Student: The target is a DUF2190 domain-containing protein from Actinomycetes: MSNPTFSLGELTRKAGKPVEKFRLVKETEGKIEHAGAEDFPFGVITEAAAPQTGPEDNVLAHGLPEIVRVGTTQRVVNIATDDVITAGAVVYAAADGKVSDQGSIKVGIADRAVKNGLVRVHLFHPSIFAPTAGSPAPTPAEN

The starting binder is: SMSRYEIEAMFLIIRDYLENGEDLDQLREIIRNFLKPYSRRDIRRLRRYMLQNRLVRRFFERFLRDNGYGYALQ

Backbone model:
């Protein structure tokens, strides 16, 4: 999936918490926040967003849109990381919507080594973000 | 073992590098590092998936031959 036909897999969502660009996100009650290391990501964002929380919002948080596009299909995208990641490494979900070279939930393959805290990732097929790992396995009695 | 998602992603990476004329030395580094933890069976499974595209097949089979994975060509 090397061409930009991925635009059809974008959904819009309100931010439930402040979110930064280049992060994996999860959906909670229809809104997004950064995914954690044990979360199957709902998708990825390339733009920052923050909820409208009233007049006490600071100028930086208040200047962000509340609605952001979320990429929910297989795609090539930069994602934040705190780790050293080499080209070809499998990458995993990590805290704060970042990726890591270790973890429990594989999310893609690094295309290049990390540069300026970002790694270019070939994210896996959308079915990897479905709750297959969290779904009950079929039992013989239910077949 | 190598999941179907890893197989599909590696195929797309190779195809995109070849189609876009990207740096093939970089591509070889990606593949070399990716294959390190996988078994002979996984590498044969990966090769089988690469057969669907002539350019990818040709490049990948050459890579396997040149990097000590000749067993996967049989």
């Amino acid at each position: 999936m090397s061409n930009p036909t991925f635009s059809l897999g974008e959904l819009t969502r309100k931010a439930g918490k402040p979110v930064e660009k280049f992060r994996l996100v999860k959906e909670t009650e229809g809104k997004i926040e950064h995914a954690g290391a044990e979360d199957f990501p709902f998708g990825v964002i390339t733009e920052a967003a923050a909820p409208q929380t009233g007049p006490e919002d600071n100028v930086l948080a208040h200047g962000l849109p509340e609605i952001v596009r979320v990429g929910t299909t297989q795609r090539v995208v930069n994602i934040a990381t705190d780790d050293v990641i080499t080209a070809g490494a499998v990458v995993y979900a990590a805290a704060d919507g970042k990726v890591s070279d270790q973890g429990s939930i594989k999310v893609g393959i690094a295309d290049r080594a990390v540069k300026n805290g970002l790694v270019r990732v070939h994210l896996f097929h959308p079915s990897i973000f479905a709750p297959t790992a969290g779904s009950p396995a079929p039992t013989p009695a239910e077949n | 073992s190598m999941s179907r998602y890893e197989i599909e992603a590696m195929f797309l990476i190779i195809r995109d590098y070849l189609e876009n004329g990207e740096d093939l030395d970089q591509l070889r580094e990606i593949i070399r590092n990716f294959l390190k933890p996988y078994s002979r069976r996984d590498i044969r499974r990966l090769r089988r998936y690469m057969l669907q595209n002539r350019l990818v097949r040709r490049f990948f089979e050459r890579f396997l031959r040149d990097n000590g994975y000749g067993y996967a060509l049989q």

Tutor: All structures and binding effects here are computed estimates, which experiments would have to confirm.

Student: Asp16, in the binder's first helix, has no lasting target contact. How would D16R change the interaction?

Tutor: It is predicted to strengthen it greatly. Arg16 forms a salt bridge with the target's Asp111. Replacing a negative charge near that acid probably outweighs approaching the target's positive Arg120. This becomes the reference.

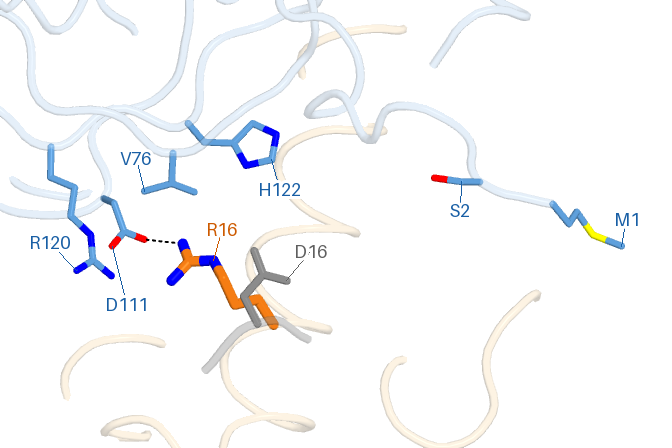
D16R near target Asp111 and Arg120, with the old side chain gray, the new orange and target residues blue. In every panel, a dashed line is a polar contact in that particular model; the description keeps to bonds found in a majority of the models.

Student: Phe34, in the second helix, rests against the target's Gly88, Val90 and Ile109. Would you expect F34L to help engagement?

Tutor: No, it should hinder it severely. No reliable binding arrangement emerges, perhaps because leucine cannot cover this nonpolar patch as a broad ring does.

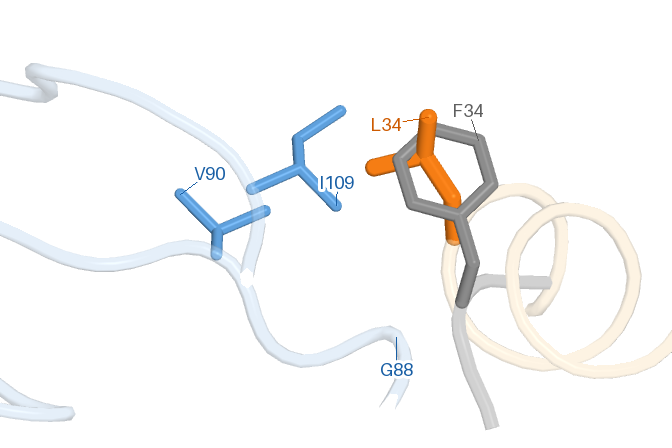
F34L beside target Gly88, Val90 and Ile109.

Student: Glu6 touches the target's Phe124 and forms a salt bridge with its Lys106. Would swapping the reference for E6D/F34E, which also replaces that ring, improve our hit?

Tutor: No, a major predicted setback, with the binder's placement uncertain. Putting charge on a nonpolar patch is probably costly, but the shorter acid at position 6 may contribute too.

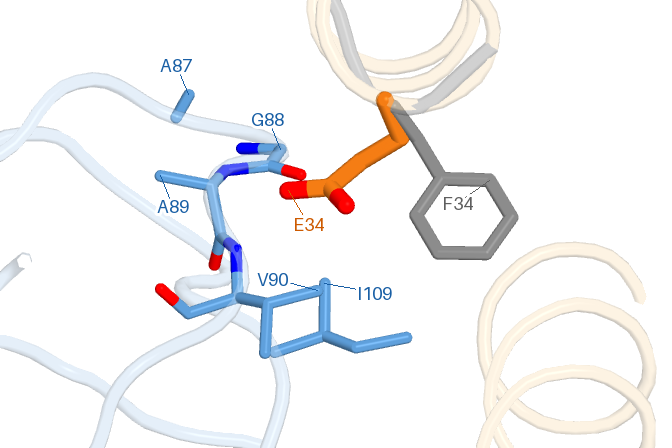
F34E, overlaid on the earlier design's pose, with target Gly88, Val90 and Ile109.

Student: Ala9 meets the target's Phe124, and Leu12 its His122. What would A9F/L12Y do?

Tutor: It would sharply weaken predicted binding. Phe9 reaches the target's Gln74, Ile109 and His122 through Phe124, while Tyr12 only grazes Gln74. The binder's Arg16 and Tyr17 lose contacts with Asp111. The added bulk may disturb the helix's seating, though neither replacement can be singled out.

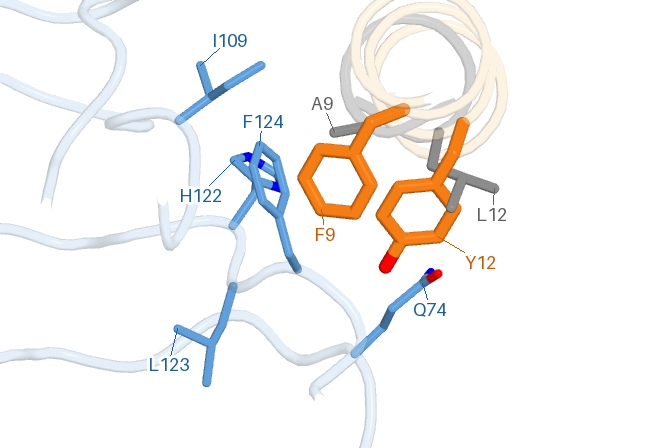
A9F/L12Y near target Gln74, Ile109, His122 and Phe124.

Student: Ile30 lies against the target's Ala87, Gly88 and Asp111. Should I30S help?

Tutor: No, it should hurt considerably. Ser30 retains only Ala87, and the binder's Tyr17 shifts its hydrogen bond to Asp111's backbone. A new salt bridge from binder Glu22 to target Arg112 apparently cannot repay the lost nonpolar bulk.

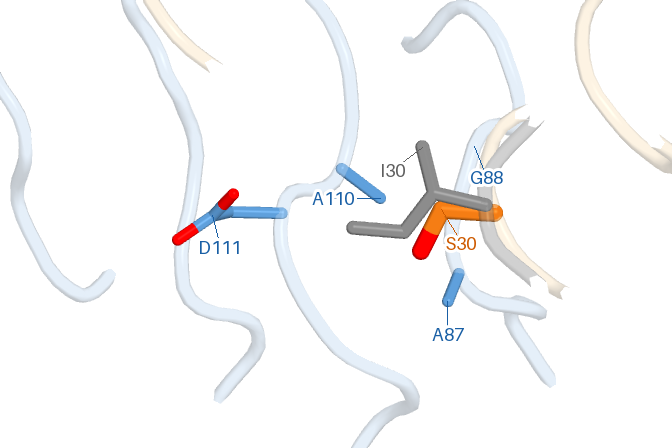
I30S with target Ala87, Gly88 and Asp111.

Student: Gln26 just brushes the target's Ala87 and Asp111. Would Q26H improve our hit?

Tutor: Yes, a predicted improvement, and our new reference. His26 hydrogen-bonds to Asp111's backbone and leans against the target's Arg112. The binder shifts and loses Arg16's salt bridge, so the ring's hold on this loop seems to more than compensate.

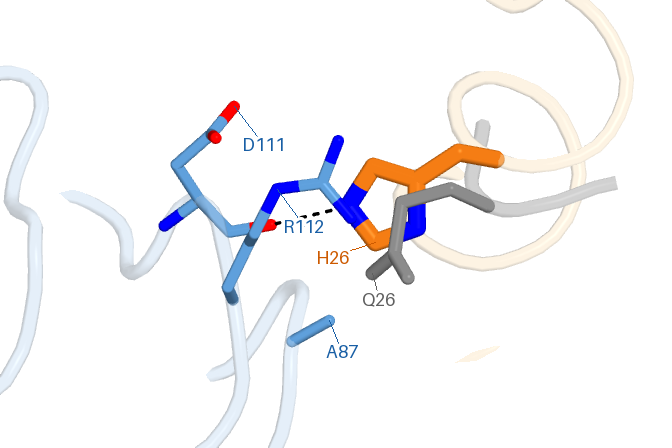
Q26H with target Ala87, Asp111 and Arg112.

Student: Ile13 nestles against the target's Ile109 and His122. How would I13E affect the interaction?

Tutor: It is expected to weaken it greatly. The binder moves, and Glu13 holds no contact. A charged group probably prefers water to the sheltered spot isoleucine fills.

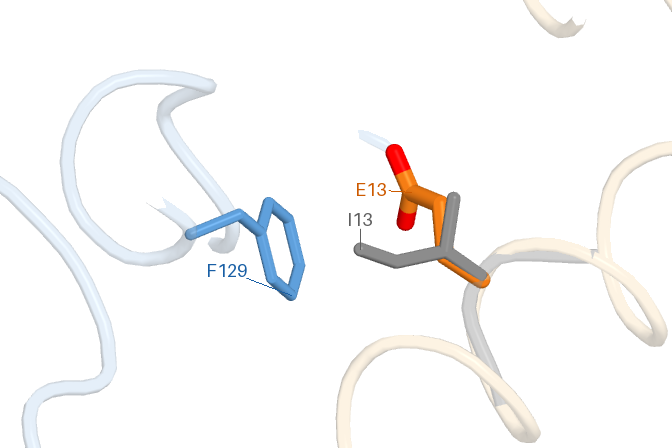
I13E, with the old binder overlaid on the new pose and target Phe129 drawn.

Student: Glu6 now touches the target's Val90 and Lys106, keeping its salt bridge. Would you expect E6V to help?

Tutor: No, predicted engagement seems unaffected. Val6 touches both residues, and the shifted binder's Tyr5 gains contacts with Lys106 and a hydrogen bond to the target's Val107 backbone. These may offset the missing salt bridge. We keep Glu6.

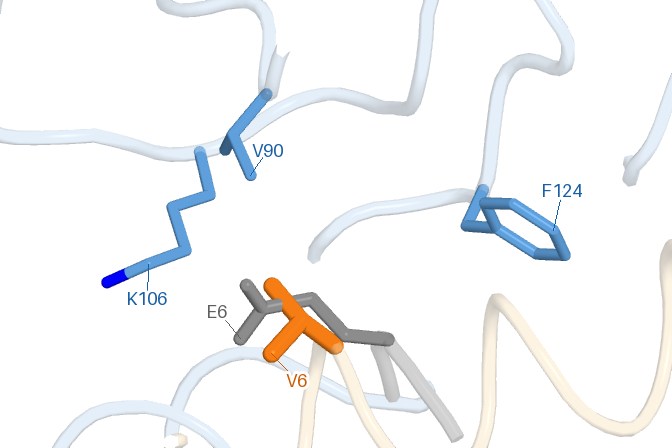
E6V beside target Val90, Lys106 and Phe124.

Student: With His26 present, Phe34 still covers the target's Gly88, Val90 and Ile109. Would F34L improve this reference?

Tutor: No, a large predicted setback. Leu34 keeps Gly88 and Ile109 but misses Val90, and the binder shifts, drawing Tyr5 off the target's Phe124. Being nonpolar is apparently insufficient without the ring's size and shape.

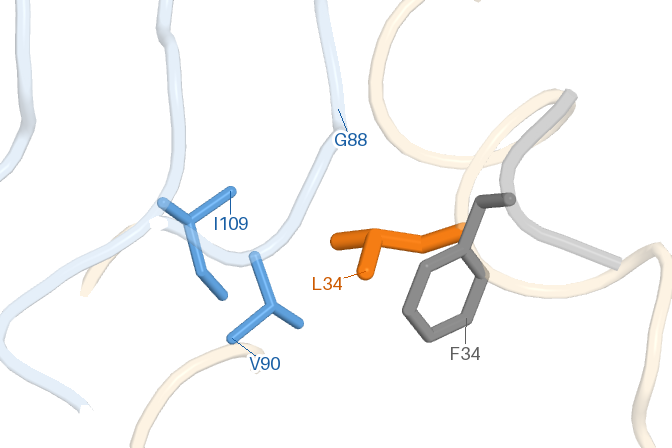
F34L with target Gly88, Val90 and Ile109.

Student: Arg45, in the third helix, makes no regular target contact. How would R45F change things?

Tutor: It likely wouldn't change predicted binding. Phe45 also finds no partner, so the reference stands.

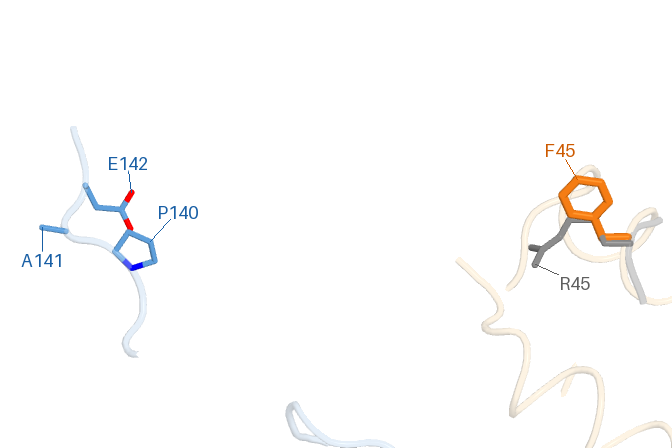
R45F with target Pro140, Ala141 and Glu142.

Student: Glu6 meets the target's Val90 and Lys106, and Ile30 its Gly88 and Asp111. Should E6Y/I30V help?

Tutor: No, it should badly hinder engagement, and no dependable placement is found. Tyrosine might crowd its site, or valine might underfill its own; the pair leaves that unresolved.

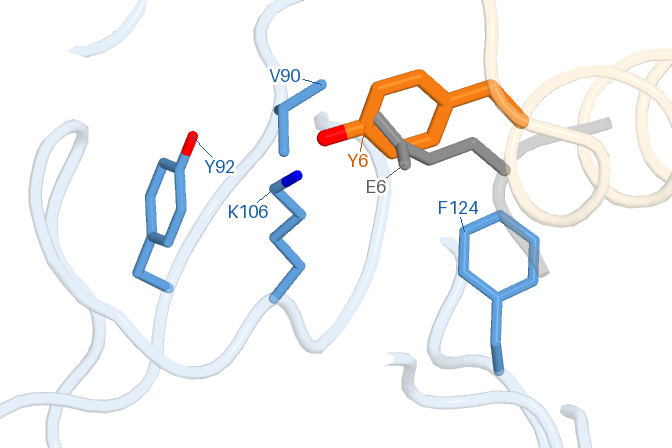
E6Y near target Val90, Tyr92, Lys106 and Phe124.

Student: Tyr5 sits against the target's Phe124 and Ile128. Would swapping in Y5M improve our hit?

Tutor: No, a lateral change in the predictions. Met5 touches the same pair, suggesting that a long nonpolar chain can stand in for the ring. Tyr5 stays.

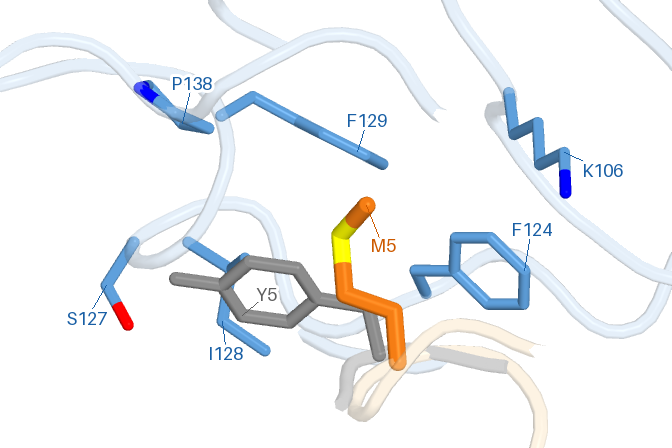
Y5M near target Phe124 and Ile128.

Student: Ala9 touches the target's Phe124, while Pro37 has no stable contact. How would A9T/P37E change the interaction?

Tutor: It is predicted to strengthen it, and both replacements enter the reference. Thr9 adds the target's Ile109 and His122, while binder Tyr5 gains His125 and a hydrogen bond to Ser127. Glu37 stays out of contact. Threonine may fill a small gap, and removing proline may steady the second helix, but their shares are unknown.

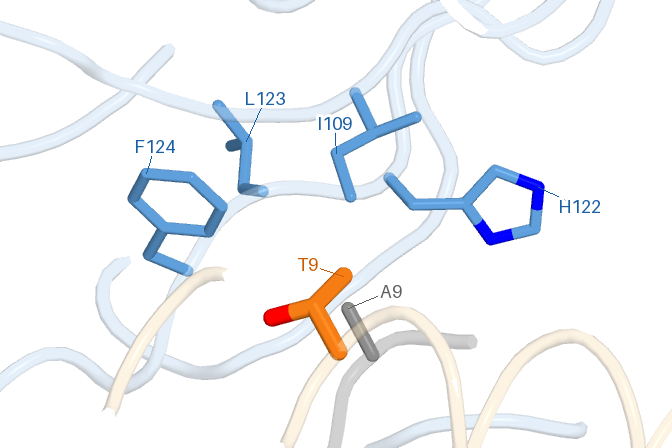
A9T with target Ile109, His122 and Phe124.

Student: Arg16 now only skims the target's Val76 and His122, and Arg48 has no lasting contact. Would you expect R16L/R48L to help?

Tutor: No, computed engagement seems unaffected, and neither leucine engages the target. With its salt bridge already gone, Arg16 appears replaceable; part of its earlier benefit may have come from removing aspartate. Both arginines stay.

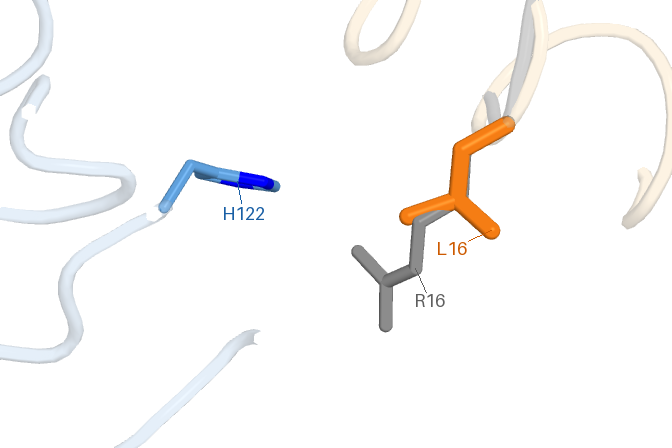
R16L, with the old binder overlaid on the new pose and target His122 drawn.

Student: Arg4 grazes the target's Pro138, and Phe34 covers its Gly88 and Ile109. Would R4I/F34L be an improvement?

Tutor: No, a large predicted setback. Ile4 makes no contact, Leu34 keeps only Ile109, and binder Thr9 loses the target's His122. Leu34 is the likelier cause, given its effect alone.

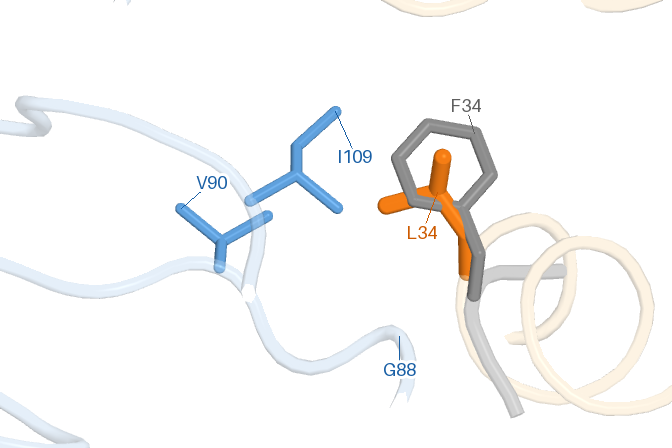
F34L near target Gly88, Val90 and Ile109.

Student: Tyr17 hydrogen-bonds to the target's Asp111. How would Y17H/F34Y, also altering the ring over Gly88 and Ile109, affect binding?

Tutor: It would weaken it in the model. Tyr34 covers Gly88, Val90 and Ile109, but His17 loses Asp111, perhaps being too short. The binder shifts, gaining hydrogen bonds to the target's Gln74 and Lys106 while losing the one to Ser127. Either replacement could be responsible.

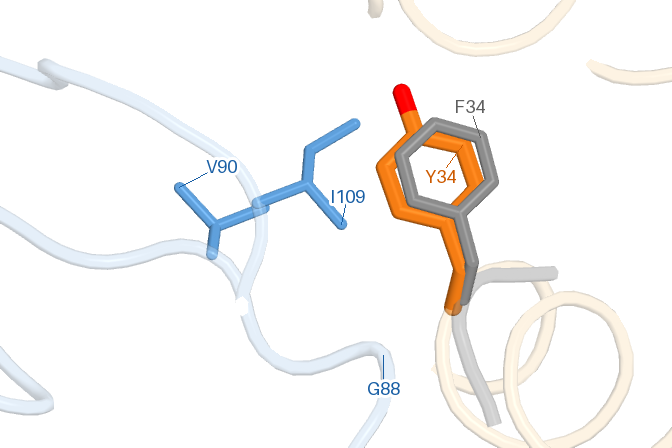
F34Y with target Gly88, Val90 and Ile109.

Student: Given Arg4's light touch on the target's Pro138, should R4F help?

Tutor: No, engagement looks unchanged in the predictions. Phe4 finds no partner, and a new hydrogen bond from binder Glu8 to target Gln74 brings no evident gain. Arg4 remains.

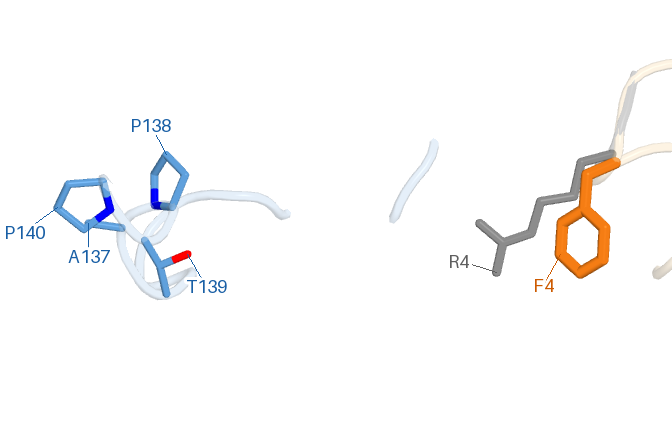
R4F near target Pro138, Thr139 and Pro140.

Student: Tyr38, in a binder loop, brushes the target's Val90. Would Y38W improve our hit?

Tutor: No, a predicted setback. Trp38 holds no contact. Binder Phe34 gains Val90, but Tyr5, Glu6 and Thr9 lose the target's Phe124, Val90 and His122, respectively. The larger ring may indirectly unsettle the first helix.

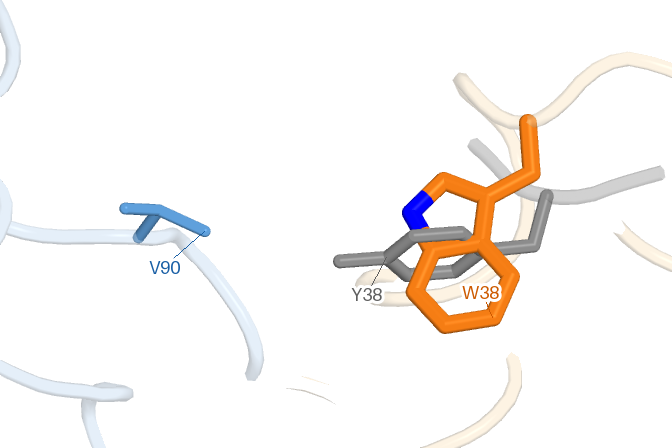
Y38W with target Val90.

Student: Arg45 still has no regular partner on the target. What would R45Q do?

Tutor: It likely wouldn't alter predicted binding. Gln45, like phenylalanine, stays out of contact, so the reference is unchanged.

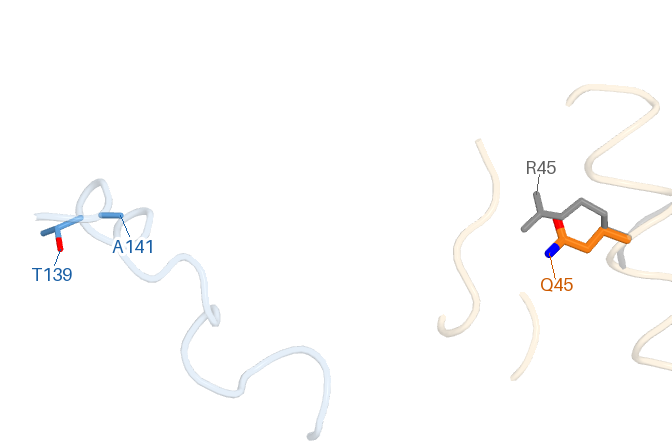
R45Q with target Thr139 and Ala141.

Student: Which design comes out best, and what does this target want?

Tutor: The best carries A9T/D16R/Q26H/P37E. It has a confidently modelled interface and is predicted to bind far better than the start: SMSRYEIETMFLIIRRYLENGEDLDHLREIIRNFLKEYSRRDIRRLRRYMLQNRLVRRFFERFLRDNGYGYALQ

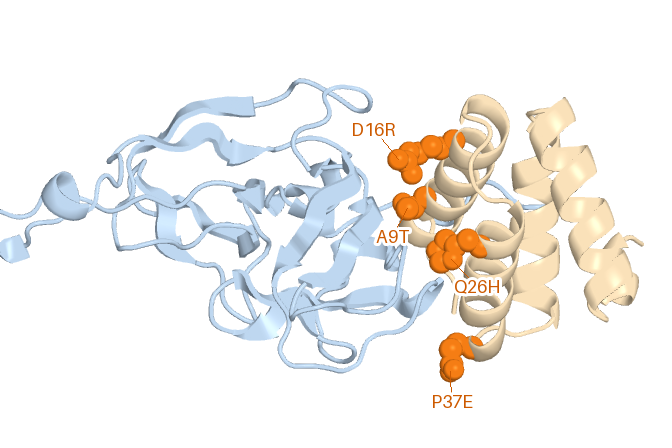
The final complex, with the target pale blue, the binder pale orange and side chains that differ from the start as orange spheres.

Tutor: The predictions favor a nonpolar core over the target's Gly88, Ile109 and His122, supplied by the binder's Met10, Ile13, Ile30 and Phe34. Avoid charge at 13, serine at 30 and leucine at 34. Position 9 appears to suit a small side chain such as threonine, although that evidence comes from paired replacements.

Beside the target's Phe124, binder position 5 accepts tyrosine or methionine, and position 6 accepts glutamate or valine against Val90 and Lys106. At the polar rim, the predictions favor His26 bonding to the target's Asp111 backbone and no aspartate at 16. The best design also keeps hydrogen bonds from Tyr17 to Asp111 and from Asn33 to the target's Ala87 backbone. Tryptophan at 38 is disfavored, while binder positions 4, 45 and 48 seem to matter little.